The target is a STAS domain-containing protein from a Calditrichota bacterium.

Target sequence: MEFSYHQTGEVVQVKICGEVGQENIPELMKQMRLLLTKDFREVVFDLTEVPGITSAMIGKFLMFYKNTAARGIRMRIKGVNKGIYGYFQTLRINELFPVEP

Starting antibody Fv, with heavy (HC) and light (LC) chains each numbered sequentially: VH: DVQLQESGPSLVKPSQTLSLTCSVTGDSISKKRWSWIRKFPGNRLEYMGYVSSDGDTLYNPSLKSRISITRDTSKNQYYLDLNSVTTEDTATYYCANGRGVYWGQGTLVTVSA VL: DIVLTQSPATLSVTPGNSVSLSCRASQSVNEALHWYQQKSHESPRLLIKYADILESGIPSRFSGSGSGTDFTLSINSVETEDFGMYFCQQGYKEPFTFGGGTKLEIK

Backbone model:
């Protein structure tokens, strides 16, 4: 799993690449905590290069959403494949923040 | 298996532009962050800058007016241009992925009259 | 720029003994502190990411700890292949910066 970000003005673009399994969760959580220490108003997660997602990873996105919402930070996810998009819709996560193919 | 390799001149004259190429195999450069780092004589490392997955760049402010990092996604290569070099730019230049896991082998560039 | 100060500059050790290397940041970098090894004529090798996460393929005798401004790389039972330079690097605030390094050498 690769996690990188770039901030332009008040927007942070986060790109995640590769499989995200249980072994990657500790690194993902640290990177998410580090993002929350930064000064921005919107975060965009690009999952174009993520072939699949686990329920544990979805849980971390939900916890991150709760933290960003509490701070008035907008969150969205883009570039999800059809499988991931359908999973987000089934869980109604797309009603909390935008999720785009 | 991701591999990076630097190429370019080993000797550059003062006031000229240092131009290096990083050739990447085993991954697409359009999807990730790619960096240039240099190591001076005396083992001092300097993070020069990167090009992001979106094509945006970030440069070390100490180099901002002289540095350009570009990419050619069709060749799967990215580039370093450092203008107006002096002897203080003599260093081993590395390309690396944004995570710092994959590095090129490094290329020594000497700036000398 | 965030300055990283590594100490000691040189550390002499007999193989089999354990060592600790220090990295101190001029301001908080939270957990965004990484450790690299560099042997002569080689490229840097990532050992530890985010203060305490071991990179894949790195021997378990390497470990990291710390948060904020004080960080430690520990090598339990140093082996002969471990001699070389060790650098810390912060990835918290751009421009990213490296420490001056610690040379680990045979006693």
């Amino acid at each position: 799993m690769e996690f990188s970000y770039h901030q332009t003005g008040e927007v942070v673009q986060v790109k995640i690449c590769g499989e995200v399994g249980q072994e990657n969760i500790p690194e993902l959580m640290k990177q998410m905590r580090l993002l929350l220490t930064k000064d921005f108003r919107e975060v965009v997660f690009d999952l174009t290069e993520v072939p699949g997602i686990t329920s544990a990873m979805i849980g971390k996105f939900l916890m991150f959403y709760k933290n960003t919402a509490a701070r008035g930070i907008r969150m969205r996810i883009k570039g999800v494949n059809k499988g991931i998009y359908g999973y987000f819709q089934t869980l109604r996560i797309n009603e909390l923040f935008p999720v785009e193919p | 298996d991701v591999q990076l390799q630097e190429s370019g001149p080993s000797l550059v004259k003062p006031s000229q532009t240092l131009s290096l190429t990083c050739s990447v195999t085993g991954d697409s450069i359009s999807k990730k962050r790619w960096s240039w780092i240099r190591k001076f004589p005396g083992n001092r490392l300097e993070y020069m800058g990167y090009v992001s997955s979106d094509g945006d760049t970030l440069y070390n402010p100490s180099l901002k007016s002289r540095i350009s990092i570009t990419r050619d996604t069709s060749k799967n290569q990215y580039y370093l241009d450092l203008n107006s070099v002096t002897t203080e730019d003599t260093a081993t230049y590395y390309c690396a992925n944004g995570r710092g896991v994959y590095w090129g082998q490094g290329t020594l560039v000497t700036v000398s009259a | 720029d965030i300055v990283l100060t590594q100490s000691p500059a040189t550390l002499s050790v007999t193989p089999g003994n354990s060592v600790s290397l220090s990295c101190r940041a001029s301001q908080s970098v939270n957990e965004a502190l990484h450790w690299y090894q560099q042997k002569s004529h080689e490229s840097p090798r990532l050992l530890i990411k985010y203060a305490d996460i071991l990179e894949s393929g790195i021997p378990s005798r390497f470990s990291g700890s710390g948060s904020g401004t004080d960080f430690t790389l520990s090598i339990n039972s140093v082996e002969t292949e471990d001699f070389g330079m060790y650098f810390c690097q912060q990835g918290y605030k751009e421009p990213f910066t490296f420490g001056g390094g610690t040379k680990l050498e045979i006693k």

All structures and binding effects described here are computed predictions, not laboratory measurements.

The first mutant, HC D54E in CDR-H2, leaves predicted binding essentially unchanged. The aspartate only grazes target Q13, and the longer glutamate brings its negative charge near target D46 without finding a favorable partner. The starting design remains the running best.

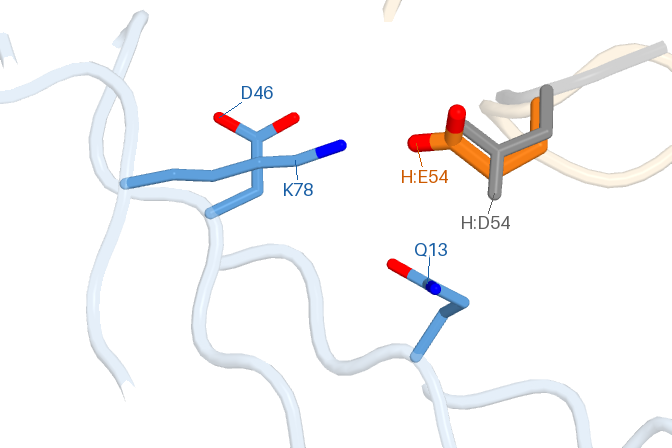
HC D54E, with the old side chain in gray, the new one in orange, and target Q13, D46 and K78 in blue. These views use one predicted model apiece and draw its polar contacts as dashes; a bond that most other predictions lack is treated as absent in the text.

With LC Y50L in CDR-L2, predicted binding is improved. The tyrosine lies against E27, K30, Q31 and L34 on a target helix. Leucine gives up the L34 contact and a hydrogen bond to Q31, but keeps the other packing and a backbone hydrogen bond to K30. A smaller aliphatic side chain may fit the helix more comfortably, though the contacts alone do not explain the gain. This mutant becomes the running best.

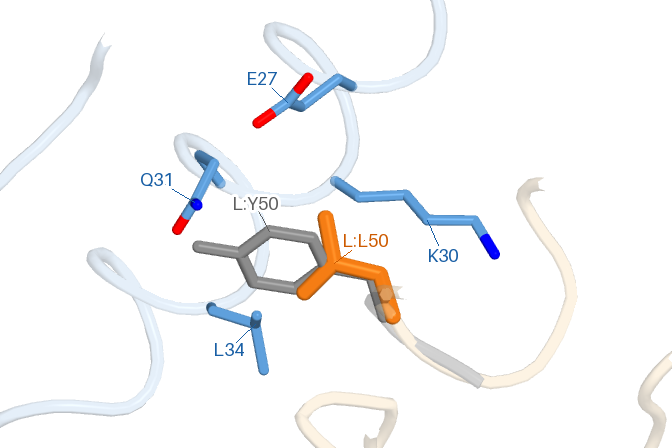
LC Y50L beside target E27, K30, Q31 and L34.

LC Y92L, in CDR-L3, is predicted to diminish binding. The tyrosine rests against target L34, T37 and K38, where the helix gives way to a loop, and hydrogen bonds to T37. Leucine retains only the backbone hydrogen bond to K38, suggesting that hydrophobicity cannot replace the ring's reach and hydroxyl. The mutation is dropped.

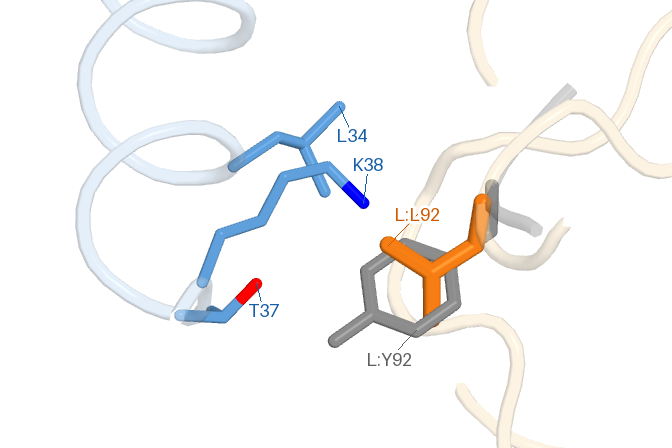
LC Y92L with target L34, T37 and K38.

LC E31R reverses a charge in CDR-L1, and predicted binding is sharply reduced. The glutamate lies along target K30 and forms salt bridges with K30 and R33. The mutant cannot be placed reliably on the target, plausibly because arginine brings a positive charge to an already positive patch. Glutamate stays.

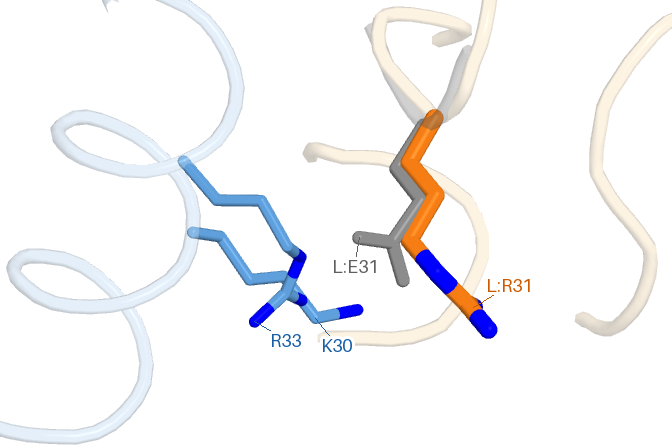
LC E31R overlaid on the running best's pose, near target K30 and R33.

The CDR-L2 mutation LC I53Y is predicted to be harmful. Isoleucine nestles against target P26, E27 and K30. Of these, tyrosine keeps only E27, while adding a hydrogen bond to the backbone of target E23. Elsewhere, LC E31 loses its packing and salt bridge with target K30, and HC S53 loses contact with target K15. The larger ring seems to disturb more than its new bond repays, and it is not kept.

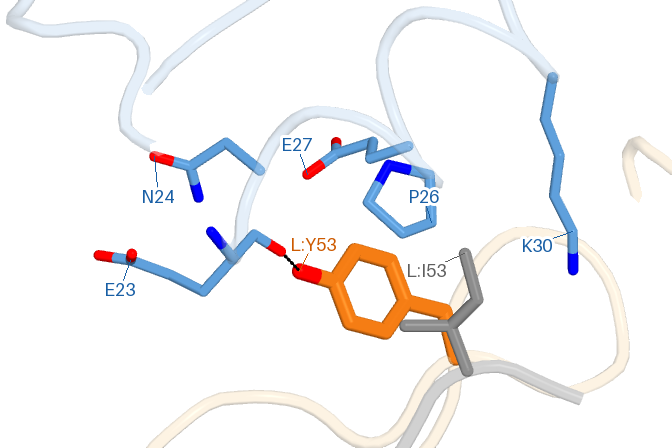
LC I53Y among target E23, N24, P26, E27 and K30.

For LC A32M in CDR-L1, predicted binding is greatly reduced. The alanine sits directly against target L34, and with methionine no dependable bound structure emerges. A likely reading is that the space beside the helix accommodates a methyl group but not a long side chain. The running best keeps alanine.

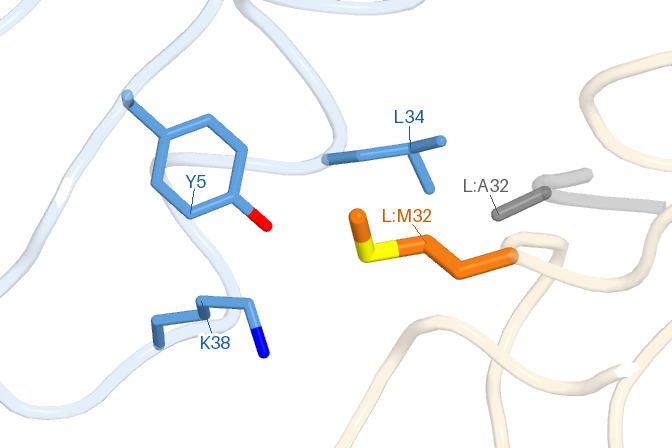
LC A32M with target Y5, L34 and K38.

LC I53W is predicted to diminish binding severely. In place of isoleucine's fit against target P26, E27 and K30, there is no trustworthy arrangement to inspect. Taken with the tyrosine mutant, this suggests that aromatic bulk is hard to accommodate here, and more so as the ring system grows. The mutation is discarded.

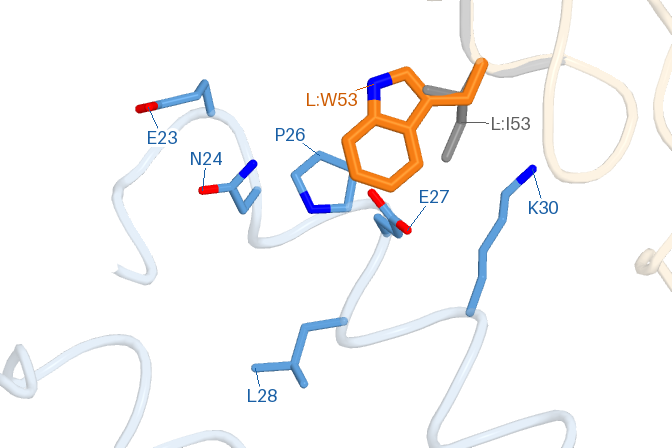
LC I53W superimposed on the running best's pose, with target E23, N24, P26, E27, L28 and K30.

Next, LC Y92H is predicted to be very harmful. Histidine preserves the backbone hydrogen bond to target K38, but not tyrosine's packing against L34, T37 and K38 or its hydrogen bond to T37. The salt bridge from LC E31 to target K30 also disappears. A smaller, more polar ring apparently cannot cover this end of the helix, so tyrosine stays.

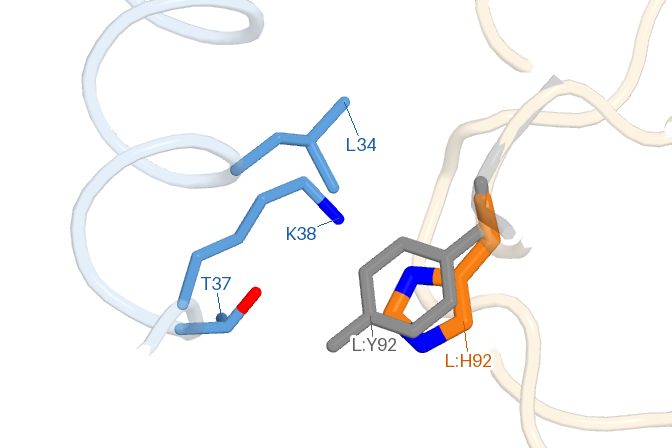
LC Y92H beside target L34, T37 and K38.

HC R99K, in CDR-H3, is predicted to be harmless, with no clear benefit. Both arginine and lysine lie against target E2, and both carry a positive charge. Lysine adds a hydrogen bond to the backbone of target M1, which may be worth little at a potentially mobile chain end. The running best does not change.

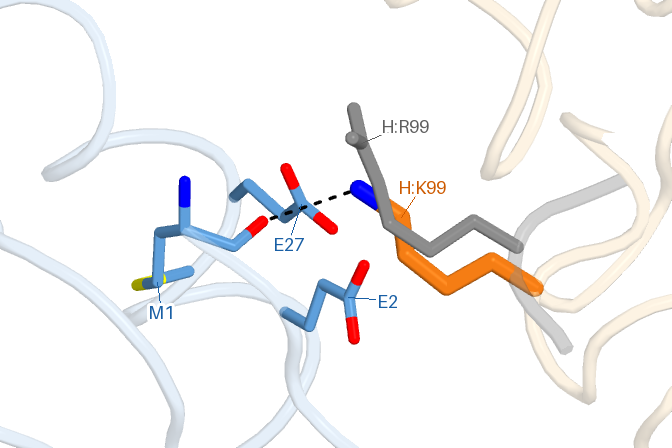
HC R99K with target M1, E2 and E27.

At the same position, HC R99N is predicted to boost binding. Asparagine touches target E2 just as arginine does, so the contacts offer no direct explanation. Arginine forms no salt bridge with E2 despite its charge, and lysine does no better, so a short, neutral side chain may supply the contact at a lower cost in desolvation or lost flexibility. HC R99N joins LC Y50L in the running best.

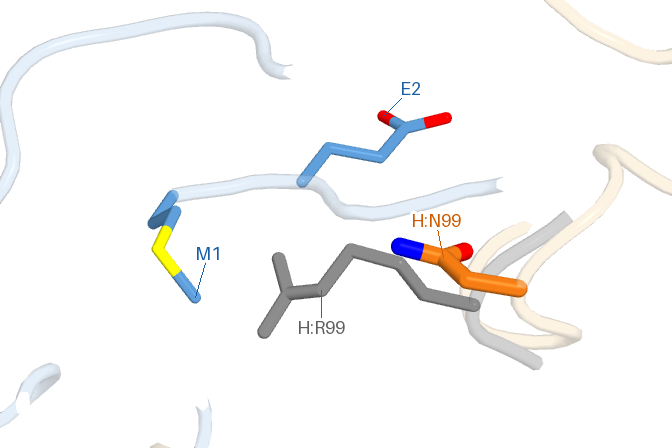
HC R99N next to target M1 and E2.

Predicted binding is strongly reduced by LC D52Y in CDR-L2. The aspartate forms a salt bridge with target K30, the same lysine that LC E31 engages. The mutant yields no reliable complex, which could reflect the lost charge, the added bulk or both. Aspartate is retained.

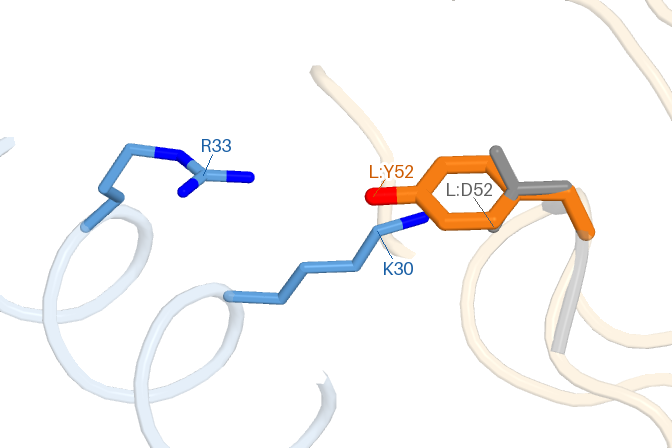
LC D52Y laid onto the running best's pose, near target K30 and R33.

LC E31Q is predicted to diminish binding greatly. Glutamine has nearly the shape of glutamate and can still hydrogen bond, but it cannot reproduce the salt bridges to target K30 and R33, and the mutant's placement is uncertain. So conservative a change points to the negative charge itself as what this position needs. The mutation is set aside.

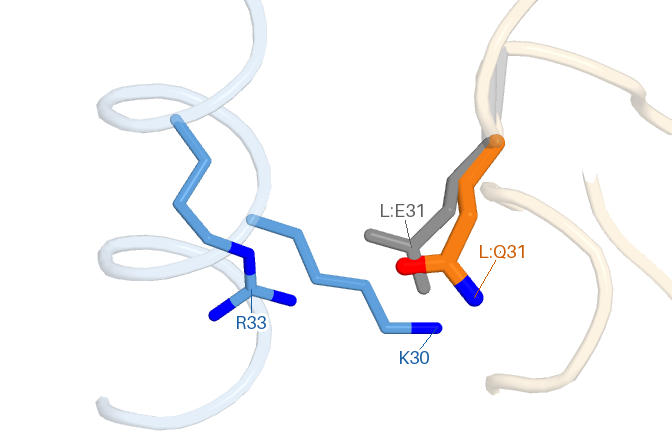
LC E31Q overlaid on the running best's pose, with target K30 and R33.

With LC Y92P, predicted binding is reduced. The backbone hydrogen bond to target K38 survives again, while tyrosine's contacts along L34, T37 and K38 otherwise vanish, as does the salt bridge between LC E31 and target K30. Proline is probably too compact to span this surface and may also reshape the loop. It is not carried forward.

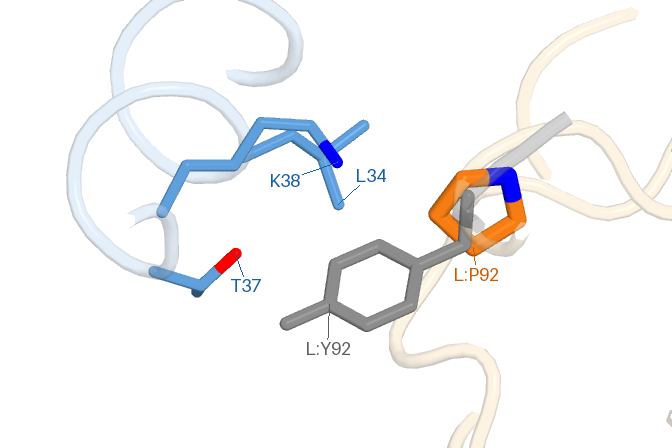
LC Y92P with target L34, T37 and K38.

LC I53T is predicted to be harmful. In the current running best, isoleucine leans on target E27 and K30, and threonine trades that packing for a hydrogen bond to K30. LC E31 also loses its packing and salt bridge with that lysine, and HC K32 no longer packs against target E2. The site seems to prefer a medium-sized nonpolar group against the aliphatic stems of the helix's charged residues. Isoleucine stays.

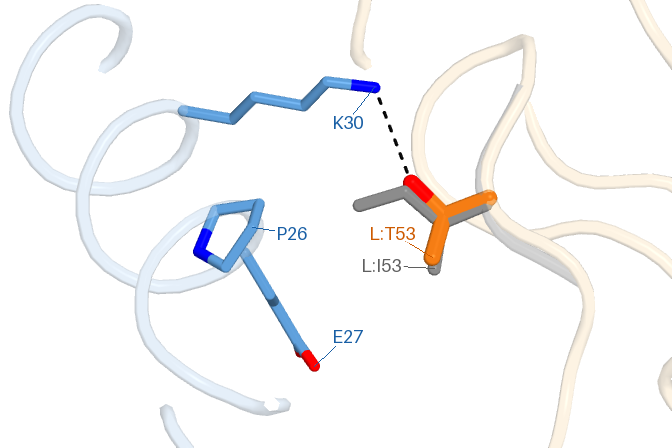
LC I53T beside target P26, E27 and K30.

LC Y92F removes only a hydroxyl, and predicted binding is reduced. Phenylalanine still touches target L34 and keeps the backbone hydrogen bond to K38, but loses the hydrogen bond to T37 and the packing against T37 and K38. The hydroxyl therefore appears to help seat the ring across the end of the helix. The running best keeps tyrosine.

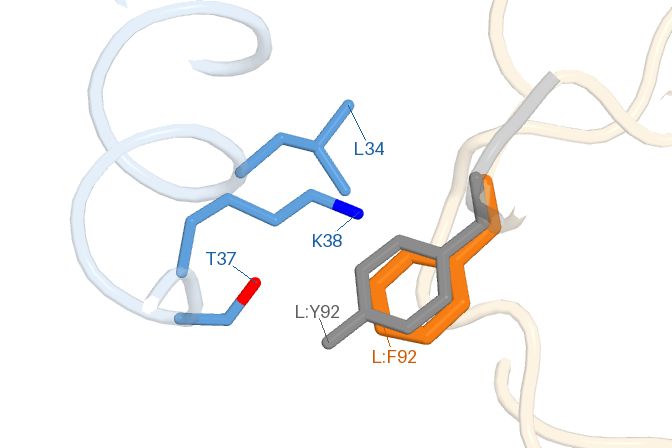
LC Y92F near target L34, T37 and K38.

The mutation LC E31W is predicted to be highly harmful. Tryptophan offers a broad surface but no charge to replace glutamate's salt bridges with target K30 and R33, and no convincing bound arrangement is found. As with arginine and glutamine here, the missing carboxylate is the simplest explanation. The mutation is not adopted.

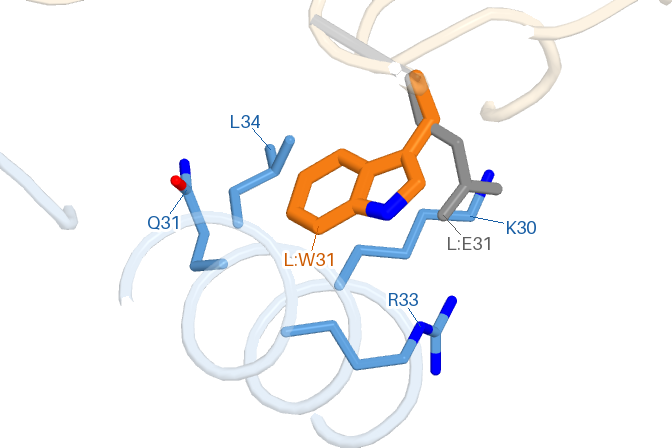
LC E31W superimposed on the running best's pose, with target K30, Q31, R33 and L34.

The best design overall is LC Y50L + HC R99N. Its predicted binding is greatly improved over the starting design, and its interface is modelled with moderate confidence.

Final sequence: VH: DVQLQESGPSLVKPSQTLSLTCSVTGDSISKKRWSWIRKFPGNRLEYMGYVSSDGDTLYNPSLKSRISITRDTSKNQYYLDLNSVTTEDTATYYCANGNGVYWGQGTLVTVSA VL: DIVLTQSPATLSVTPGNSVSLSCRASQSVNEALHWYQQKSHESPRLLIKLADILESGIPSRFSGSGSGTDFTLSINSVETEDFGMYFCQQGYKEPFTFGGGTKLEIK

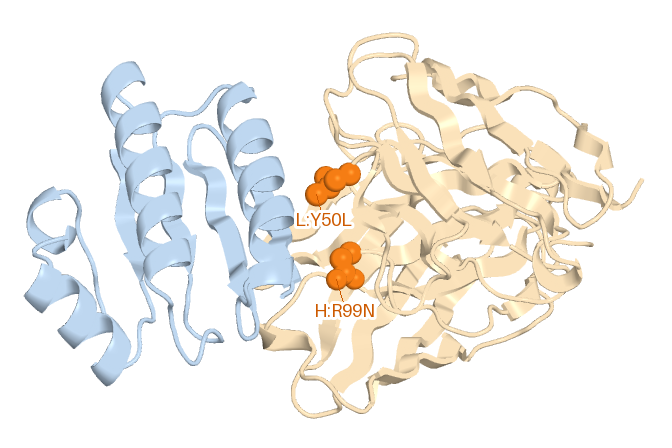
The final complex, with the target in pale blue, the binder in pale orange, and LC L50 and HC N99 as orange spheres.

The predictions favor a light chain that matches the target helix in both charge and shape. Acidic side chains at LC E31 and LC D52 pair with target K30, and LC E31 also reaches R33. Medium-sized aliphatic residues, LC L50 and LC I53, suit the surface around target E27 and K30, while the small LC A32 fits against L34. At LC 92, tyrosine is preferred to every replacement tried, apparently because it supplies both a ring for packing and a hydroxyl for target T37.

On the heavy chain, the predictions favor a short, neutral asparagine over a long, basic residue at HC 99, beside target E2, and accept either acid at HC 54. The modelled interface also includes salt bridges from HC K31, HC K32 and LC K49 to target E49, E2 and E27, respectively, and hydrogen bonds from HC R33 to the target Y5 backbone and from HC Y50 to target H6, although no mutant tests these.

The changes to avoid, by these predictions, are replacing the acids that face target K30 and R33, adding bulk at LC 32 or LC 53, giving up the tyrosine at LC 92, and trading the nonpolar packing at LC 53 for a new hydrogen bond.